# Substitutions in a minibinder against D-ribose pyranase

The surface covered by the binder on D-ribose pyranase from *Aeromonas hydrophila* subsp. *hydrophila* consisted mostly of loops, with contributions from helices and strands, and mixed charged and hydrophobic residues. The 63-residue minibinder met it with two helices.

Target sequence: MKRGVLLNAPLSALVARMGHTDEITVCDAGLPIPAGPERIDLALMAGTPSLETVLTALLTDLVVEKVIMASEIKQISPAAHQALVDQLEAHAAAQGKPITIEYCLHEAFKARSHQSKAIVRSGEVTPYANLILCAGVAF

Starting binder sequence: HFSNLSPAELRELIRQMAEILDRLFELEEEYERQGRLEDAGRIYALRAQVYVKAQQLQQQAQQ

Predicted starting complex, target first:
Amino acid sequence: MKRGVLLNAPLSALVARMGHTDEITVCDAGLPIPAGPERIDLALMAGTPSLETVLTALLTDLVVEKVIMASEIKQISPAAHQALVDQLEAHAAAQGKPITIEYCLHEAFKARSHQSKAIVRSGEVTPYANLILCAGVAF
Amino acid sequence: HFSNLSPAELRELIRQMAEILDRLFELEEEYERQGRLEDAGRIYALRAQVYVKAQQLQQQAQQ
Repeated sequence: MKRGVLLNAPLSALVARMGHTDEITVCDAGLPIPAGPERIDLALMAGTPSLETVLTALLTDLVVEKVIMASEIKQISPAAHQALVDQLEAHAAAQGKPITIEYCLHEAFKARSHQSKAIVRSGEVTPYANLILCAGVAF
Repeated sequence: HFSNLSPAELRELIRQMAEILDRLFELEEEYERQGRLEDAGRIYALRAQVYVKAQQLQQQAQQ
């Protein structure tokens, strides 16, 4: 039995196979999920699990060098945006390497998500609360 | 709670919600293209809520 924070078998398997520059999208309940990326649907009910909760579990085992968010989150969901930035800054400190945060329009975000190895769906219902995690190197 | 609906009524409700989701998605994208972000955000939130509810009803209909 895995003894870390991340107990979910599909997510643990995903993190284990991530290579440098591979991408994972972690999304709200409403983001369109295209064919291609592996769909990992964690949504239990509206709001559960939150995006923050899913991200907490994933970041425990993943070195991240870059995160992409839709720029619309800053205007439409500013509290959620700040919470995500704070969470990413805490992770950058914990992993000992900086994380670059990039922004693009939501339309471009959706197009970029097609390149992800997997798209992990949370129960989050806050508009534009989605991010793409770009894996760094552990060494 | 839609426990009073017949199976046929529940399937029709779910179909109608799927049509609503398609229209909301198109409207959200149109507002985004127009730069009407506050309108887009309201539609985004509504679409997410309708989607989750439709999933719950789908699971109910399959039990």

All structures and effects on binding described here were computed by prediction, and none was measured experimentally. Each variant was made from, and compared with, the best design up to that point, called the parent sequence.

## The middle and later turns of the second helix

With E to T at position 28 and Y to Q at position 44, the modelled interface deteriorated. Binder E28 had only grazed the target, whereas Y44 had hydrogen-bonded to target D28 and N130 and lain against H106, P127 and Y128. The variant could not be placed reliably, plausibly because glutamine lacks the ring that spanned these residues.

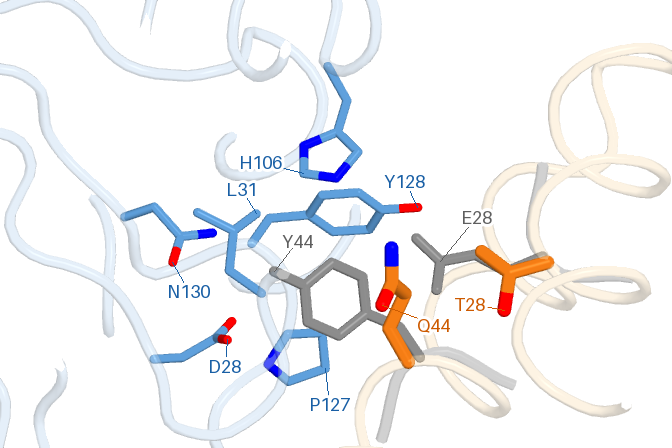
Y to Q at position 44 and E to T at position 28 near target D28, Y128 and N130, with old side chains gray, new ones orange and target residues blue. These views use one predicted model apiece and draw its polar contacts as dashes; the text goes by what most predictions agree on, which may be fewer bonds.

Substituting L to I at position 37 and V to I at position 52 left predicted affinity about the same. Binder I37 kept target E72 and I76 but lost Q75, while the larger I52 reached beyond target A46 to A29, M45 and G123. The wider contact brought no net benefit, and the parent sequence stood.

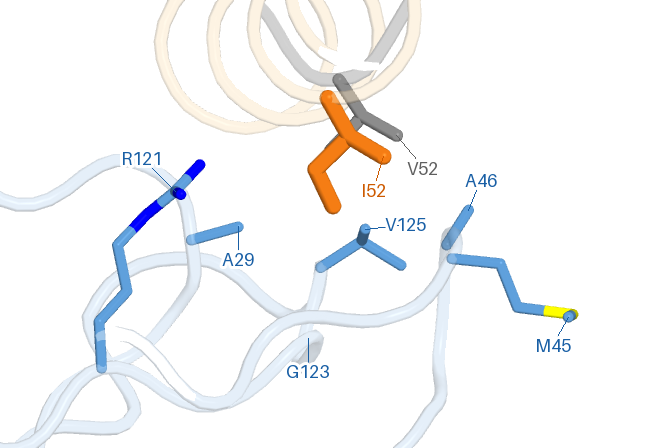
V to I at position 52, with target A29, M45, A46 and G123.

A to E at position 18 and Q to H at position 49 gave a predicted gain. Position 18 had no persistent target contact, and H49 rested on target V125 as glutamine had. Elsewhere, binder Y44 gained contact with target G30, and binder A48 with target A29 and V125, suggesting a more closely seated helix. Both substitutions were carried forward.

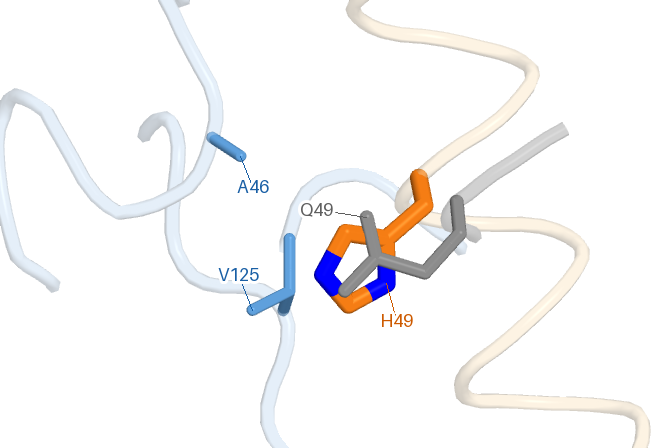
Q to H at position 49, beside target A46 and V125.

After Y to N at position 51 and Q to H at position 55, the modelled interface improved greatly. Binder Y51 had contacted target A29 and R121 and hydrogen-bonded to R39 and D41; asparagine instead bonded to the backbone of target A29. Binder H55 preserved glutamine's hydrogen bond to target D41 and added packing against D41 and A43. A compact amide beside a polar ring may have fitted this surface better, and the pair entered the parent sequence.

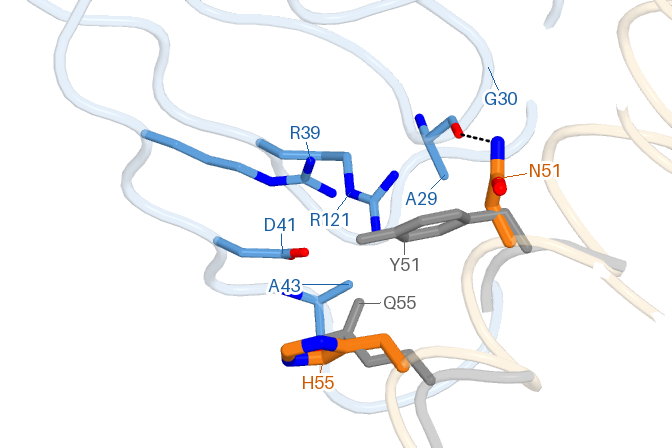
Y to N at position 51 and Q to H at position 55, among target A29, R39, D41 and A43.

Q to E at position 16 with H to K at position 49 lowered predicted affinity. Position 16 formed no lasting target contact, and lysine met target V125 just as histidine had, so the contacts left the loss unexplained.

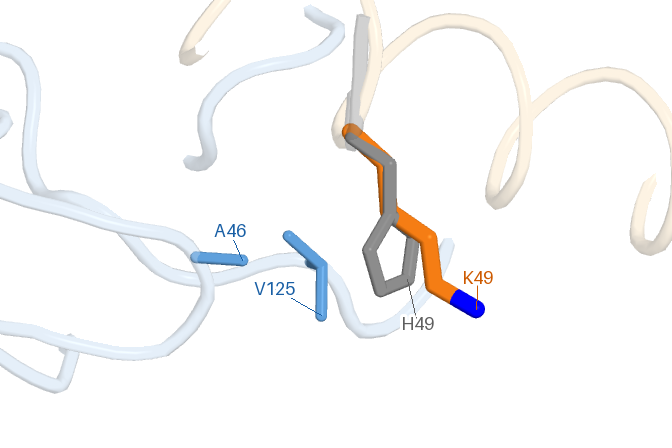
H to K at position 49, beside target A46 and V125.

## Around the turn between the helices

E to Y at position 32 and L to Q at position 37 produced a large predicted loss. Binder E32 had hydrogen-bonded to target Y128, and binder L37 had packed against target E72, Q75 and I76. No dependable binding geometry remained, perhaps because tyrosine was too bulky or glutamine too polar.

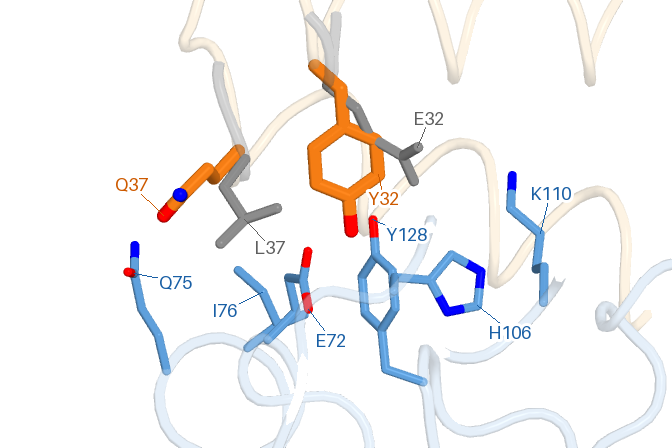
E to Y at position 32 and L to Q at position 37, overlaid on the parent's pose near target E72, I76 and Y128.

With G to D at position 41 and H to E at position 49, predicted affinity was far lower. Binder G41 had lightly touched target I76, P127 and Y128, and binder H49 had lain on target V125. Aspartate may have forced a charge into little space, although the variant's placement was too uncertain to confirm this.

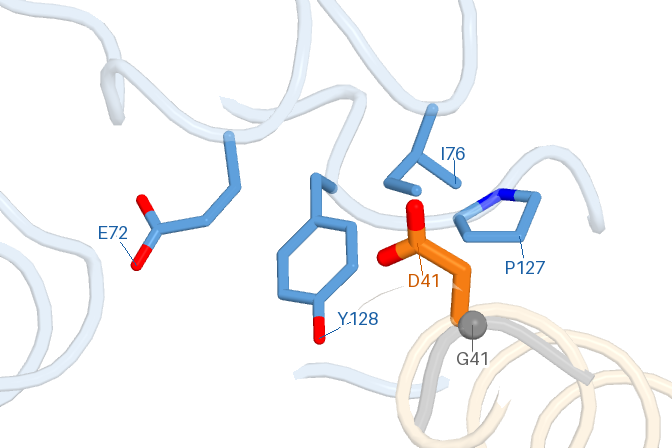
G to D at position 41, superimposed on the parent's pose with target I76, P127 and Y128.

The variant combining A to I at position 40 and Y to L at position 44 showed a severe predicted loss. Its orientation was unresolved. Binder A40 had merely brushed target Y128, so the likelier cause was leucine's inability to reproduce tyrosine's hydrogen bonds and flat packing surface.

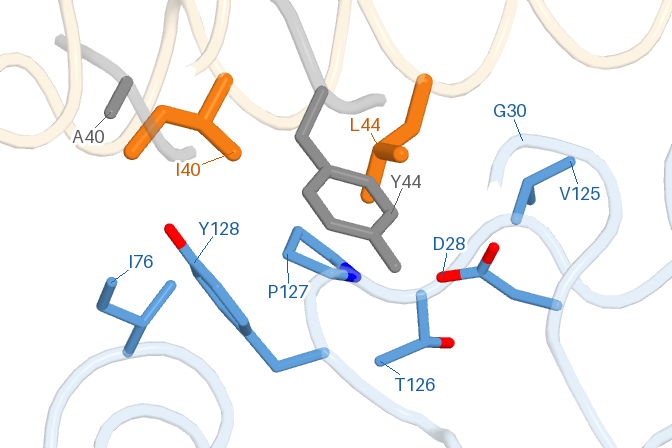
Y to L at position 44 and A to I at position 40, with target D28, P127 and Y128.

Following L to W at position 37 and E to Q at position 38, the modelled interface deteriorated sharply. Binder E38 had been marginal to target Q75 and I76, where binder L37 packed. Tryptophan may have been too large for that helical patch, and no convincing complex emerged.

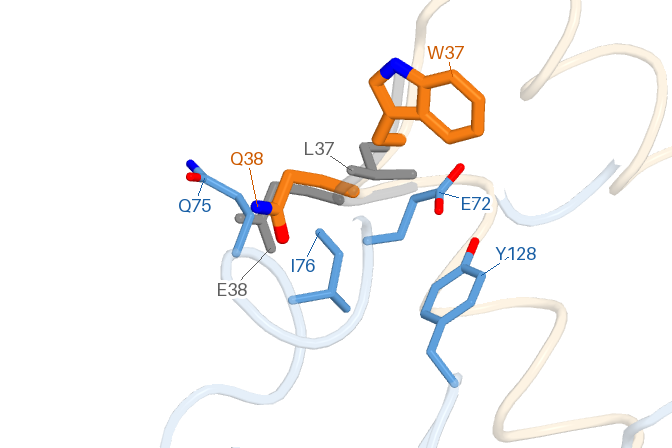
L to W at position 37 and E to Q at position 38, facing target E72, Q75 and I76.

## The first helix and the adjoining face of the second

F to L at position 25 and E to Q at position 28 raised predicted affinity. Leucine kept phenylalanine's hydrophobic contact with target P32, while binder Q28 lightly touched target H106 and Y128, where glutamate had made no steady contact. Removing a negative charge near target E107 might have helped, but the contacts explained little. This variant became the parent sequence.

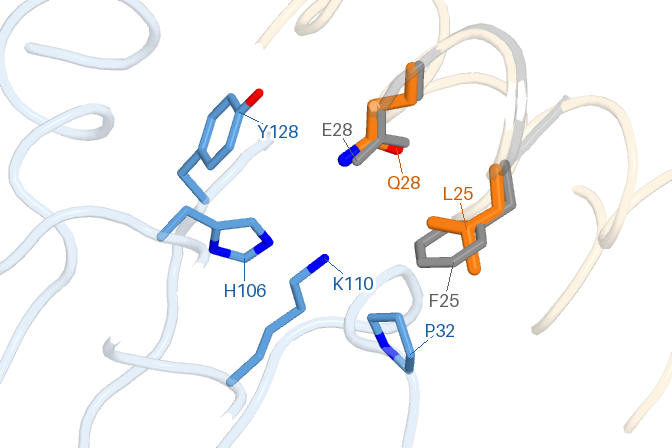
F to L at position 25 and E to Q at position 28, with target P32, H106 and Y128.

For E to K at position 32 with A to K at position 48, the predicted loss was large. Binder E32 had bonded to target Y128, and binder A48 had sat against target A29 and V125. Any relief of repulsion from target E107 was apparently outweighed, perhaps by crowding at position 48, and the binder found no reliable position.

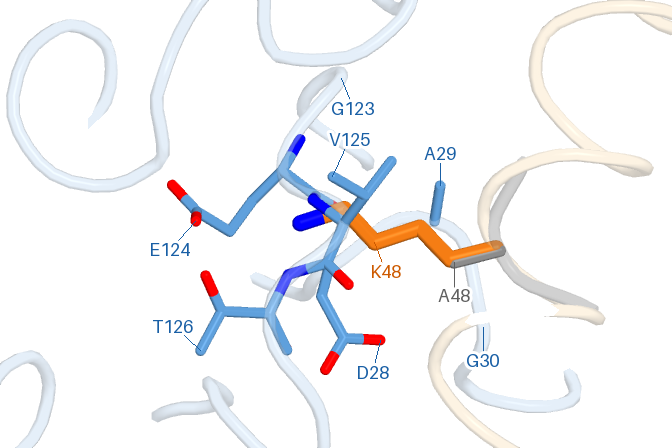
A to K at position 48, laid onto the parent's pose among target A29, E124 and V125.

Y to L at position 44, now with V to F at position 52, made predicted affinity much lower. The substitutions removed the hydroxyl that engaged target D28 and N130 and enlarged the side chain facing target M45 and A46. Either could have caused the uncertain docking that followed.

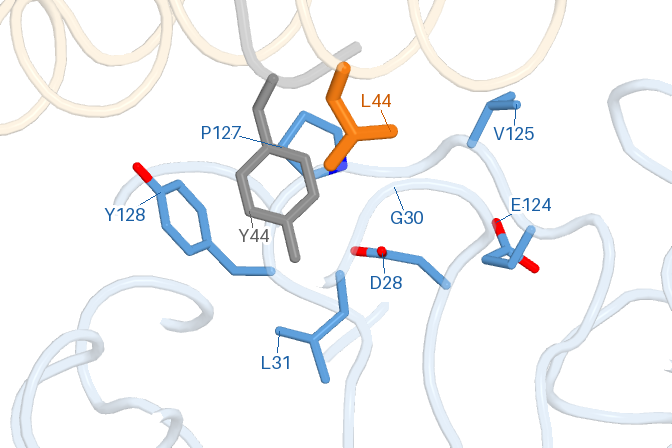
Y to L at position 44, surrounded by target D28, G30, P127 and Y128.

A to R at position 45 and H to K at position 49 brought no appreciable predicted change and were not retained. Contacts with target P127 and V125, respectively, persisted, possibly because these long side chains could pack through their stems and leave their charges in solvent.

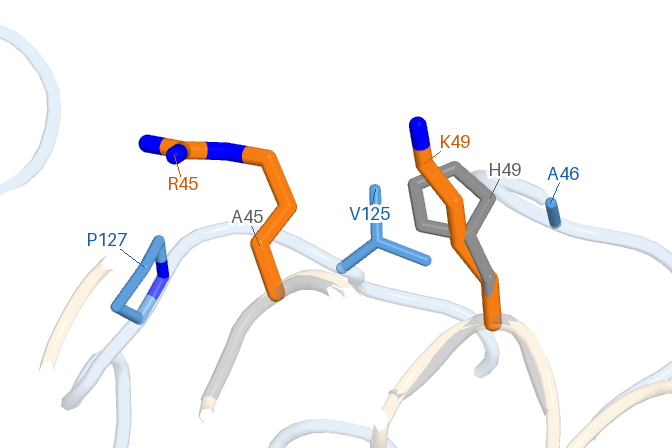
A to R at position 45 and H to K at position 49, beside target V125 and P127.

With L to A at position 37 and R to M at position 47, the modelled interface deteriorated markedly. Alanine scarcely reached target Q75 and I76, and methionine lost arginine's hydrogen bond to the backbone of target G30. A new bond from binder Q28 to target Y128 evidently did not compensate, and binder E32 now lay near the like charge of target E72.

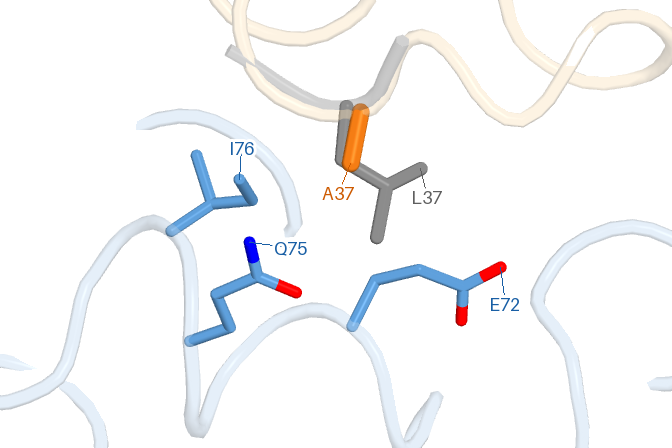
L to A at position 37, opposite target E72, Q75 and I76.

Reverting L to F at position 25, together with A to E at position 48, caused a steep predicted loss. The complex became poorly defined. Phenylalanine had previously been accommodated on target P32, which implicated glutamate, a larger, charged replacement for the methyl group against target A29 and V125.

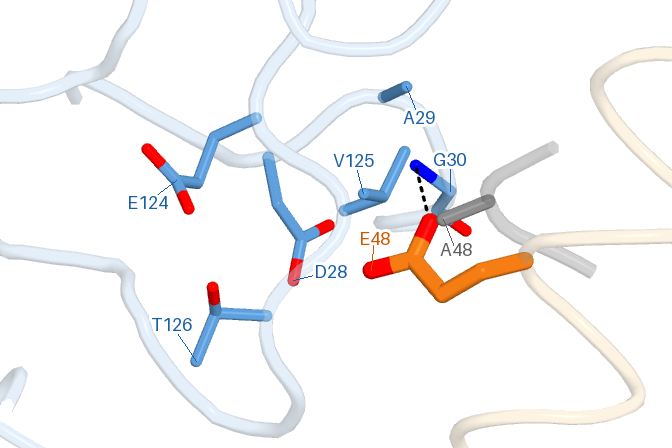
A to E at position 48, near target D28, A29, E124 and V125.

## The second helix along the target loops

Y to W at position 44 and R to K at position 47 lowered predicted affinity greatly. Although aromatic character and positive charge were conserved, no trustworthy arrangement was found. The hydrogen bonds to target D28, N130 and G30 probably depended on the original side-chain shapes.

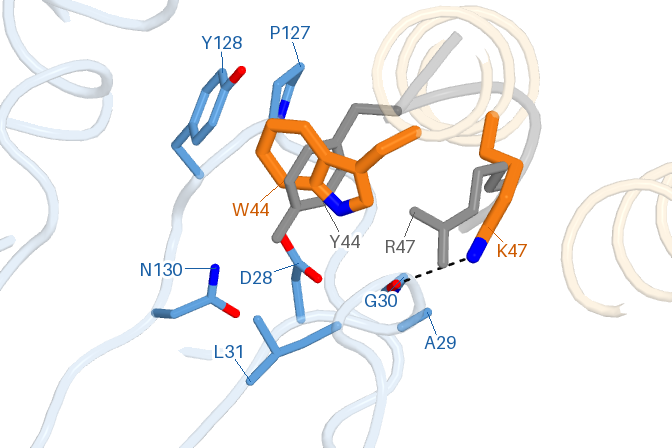
Y to W at position 44 and R to K at position 47, with target D28, G30 and N130.

E to K at position 38 and A to L at position 40 resulted in a large predicted loss. Binder E38 had only skirted target Q75 and I76, as binder A40 had target Y128. Such slight contacts did not explain why the binder lost its defined placement.

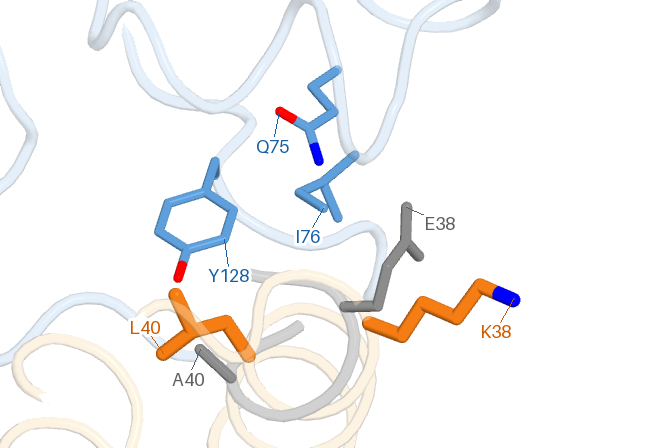
E to K at position 38 and A to L at position 40, overlaid on the parent's pose beside target Q75, I76 and Y128.

After A to E at position 45 and H to E at position 49, predicted affinity was essentially unchanged, and the parent sequence was kept. The glutamates maintained packing on target P127 and V125. This tolerance of binder E49 pointed to D41 as the more damaging substitution in their earlier pairing.

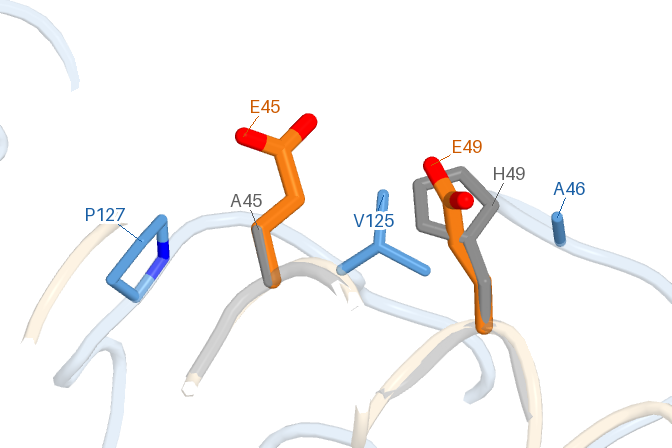
A to E at position 45 and H to E at position 49, with target V125 and P127.

With E to D at position 32 and Y to F at position 44, the modelled interface deteriorated severely. Aspartate shortened the side chain that reached target Y128, and phenylalanine lacked the hydroxyl for target D28 and N130. The binding mode became uncertain, consistent with a role for these hydrogen bonds, though neither substitution was tested alone.

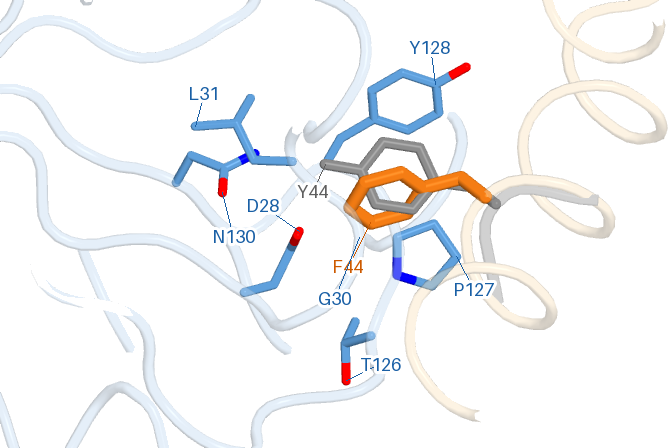
Y to F at position 44, superimposed on the parent's pose with target D28, Y128 and N130.

## The interface as a whole

The best design carried E18, L25, Q28, H49, N51 and H55. Its interface was confidently modelled, and its predicted affinity was far higher than that of the starting binder.

Final binder sequence: HFSNLSPAELRELIRQMEEILDRLLELQEEYERQGRLEDAGRIYALRAHVNVKAHQLQQQAQQ

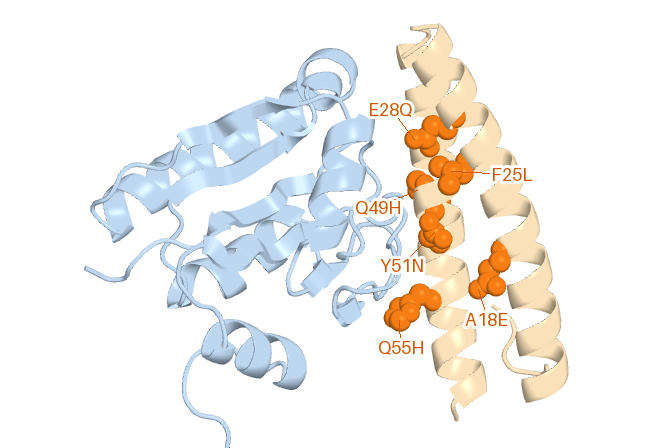
The final complex, with the target pale blue, the binder pale orange and side chains differing from the start as orange spheres.

The predictions favored an interface centered on binder Y44, with its ring against target H106, P127 and Y128 and its hydroxyl bonded to D28 and N130. Around it, they favored binder L37 on the helix bearing target I76, binder R47 bonded to the backbone of target G30, and binder E32 reaching target Y128. The largest predicted gain came from the polar binder pair N51 and H55, facing target A29 and D41, while leucine at position 25 suited target P32. Because substitutions came in pairs, these individual preferences remained inferences.

Binder positions 45 and 49 tolerated either charge when changed together. Elsewhere, the predictions favored keeping positions 41 and 48, and possibly 40, small and uncharged, and avoiding replacements for Y44, R47 or E32, or a tiny, polar or very bulky residue at position 37.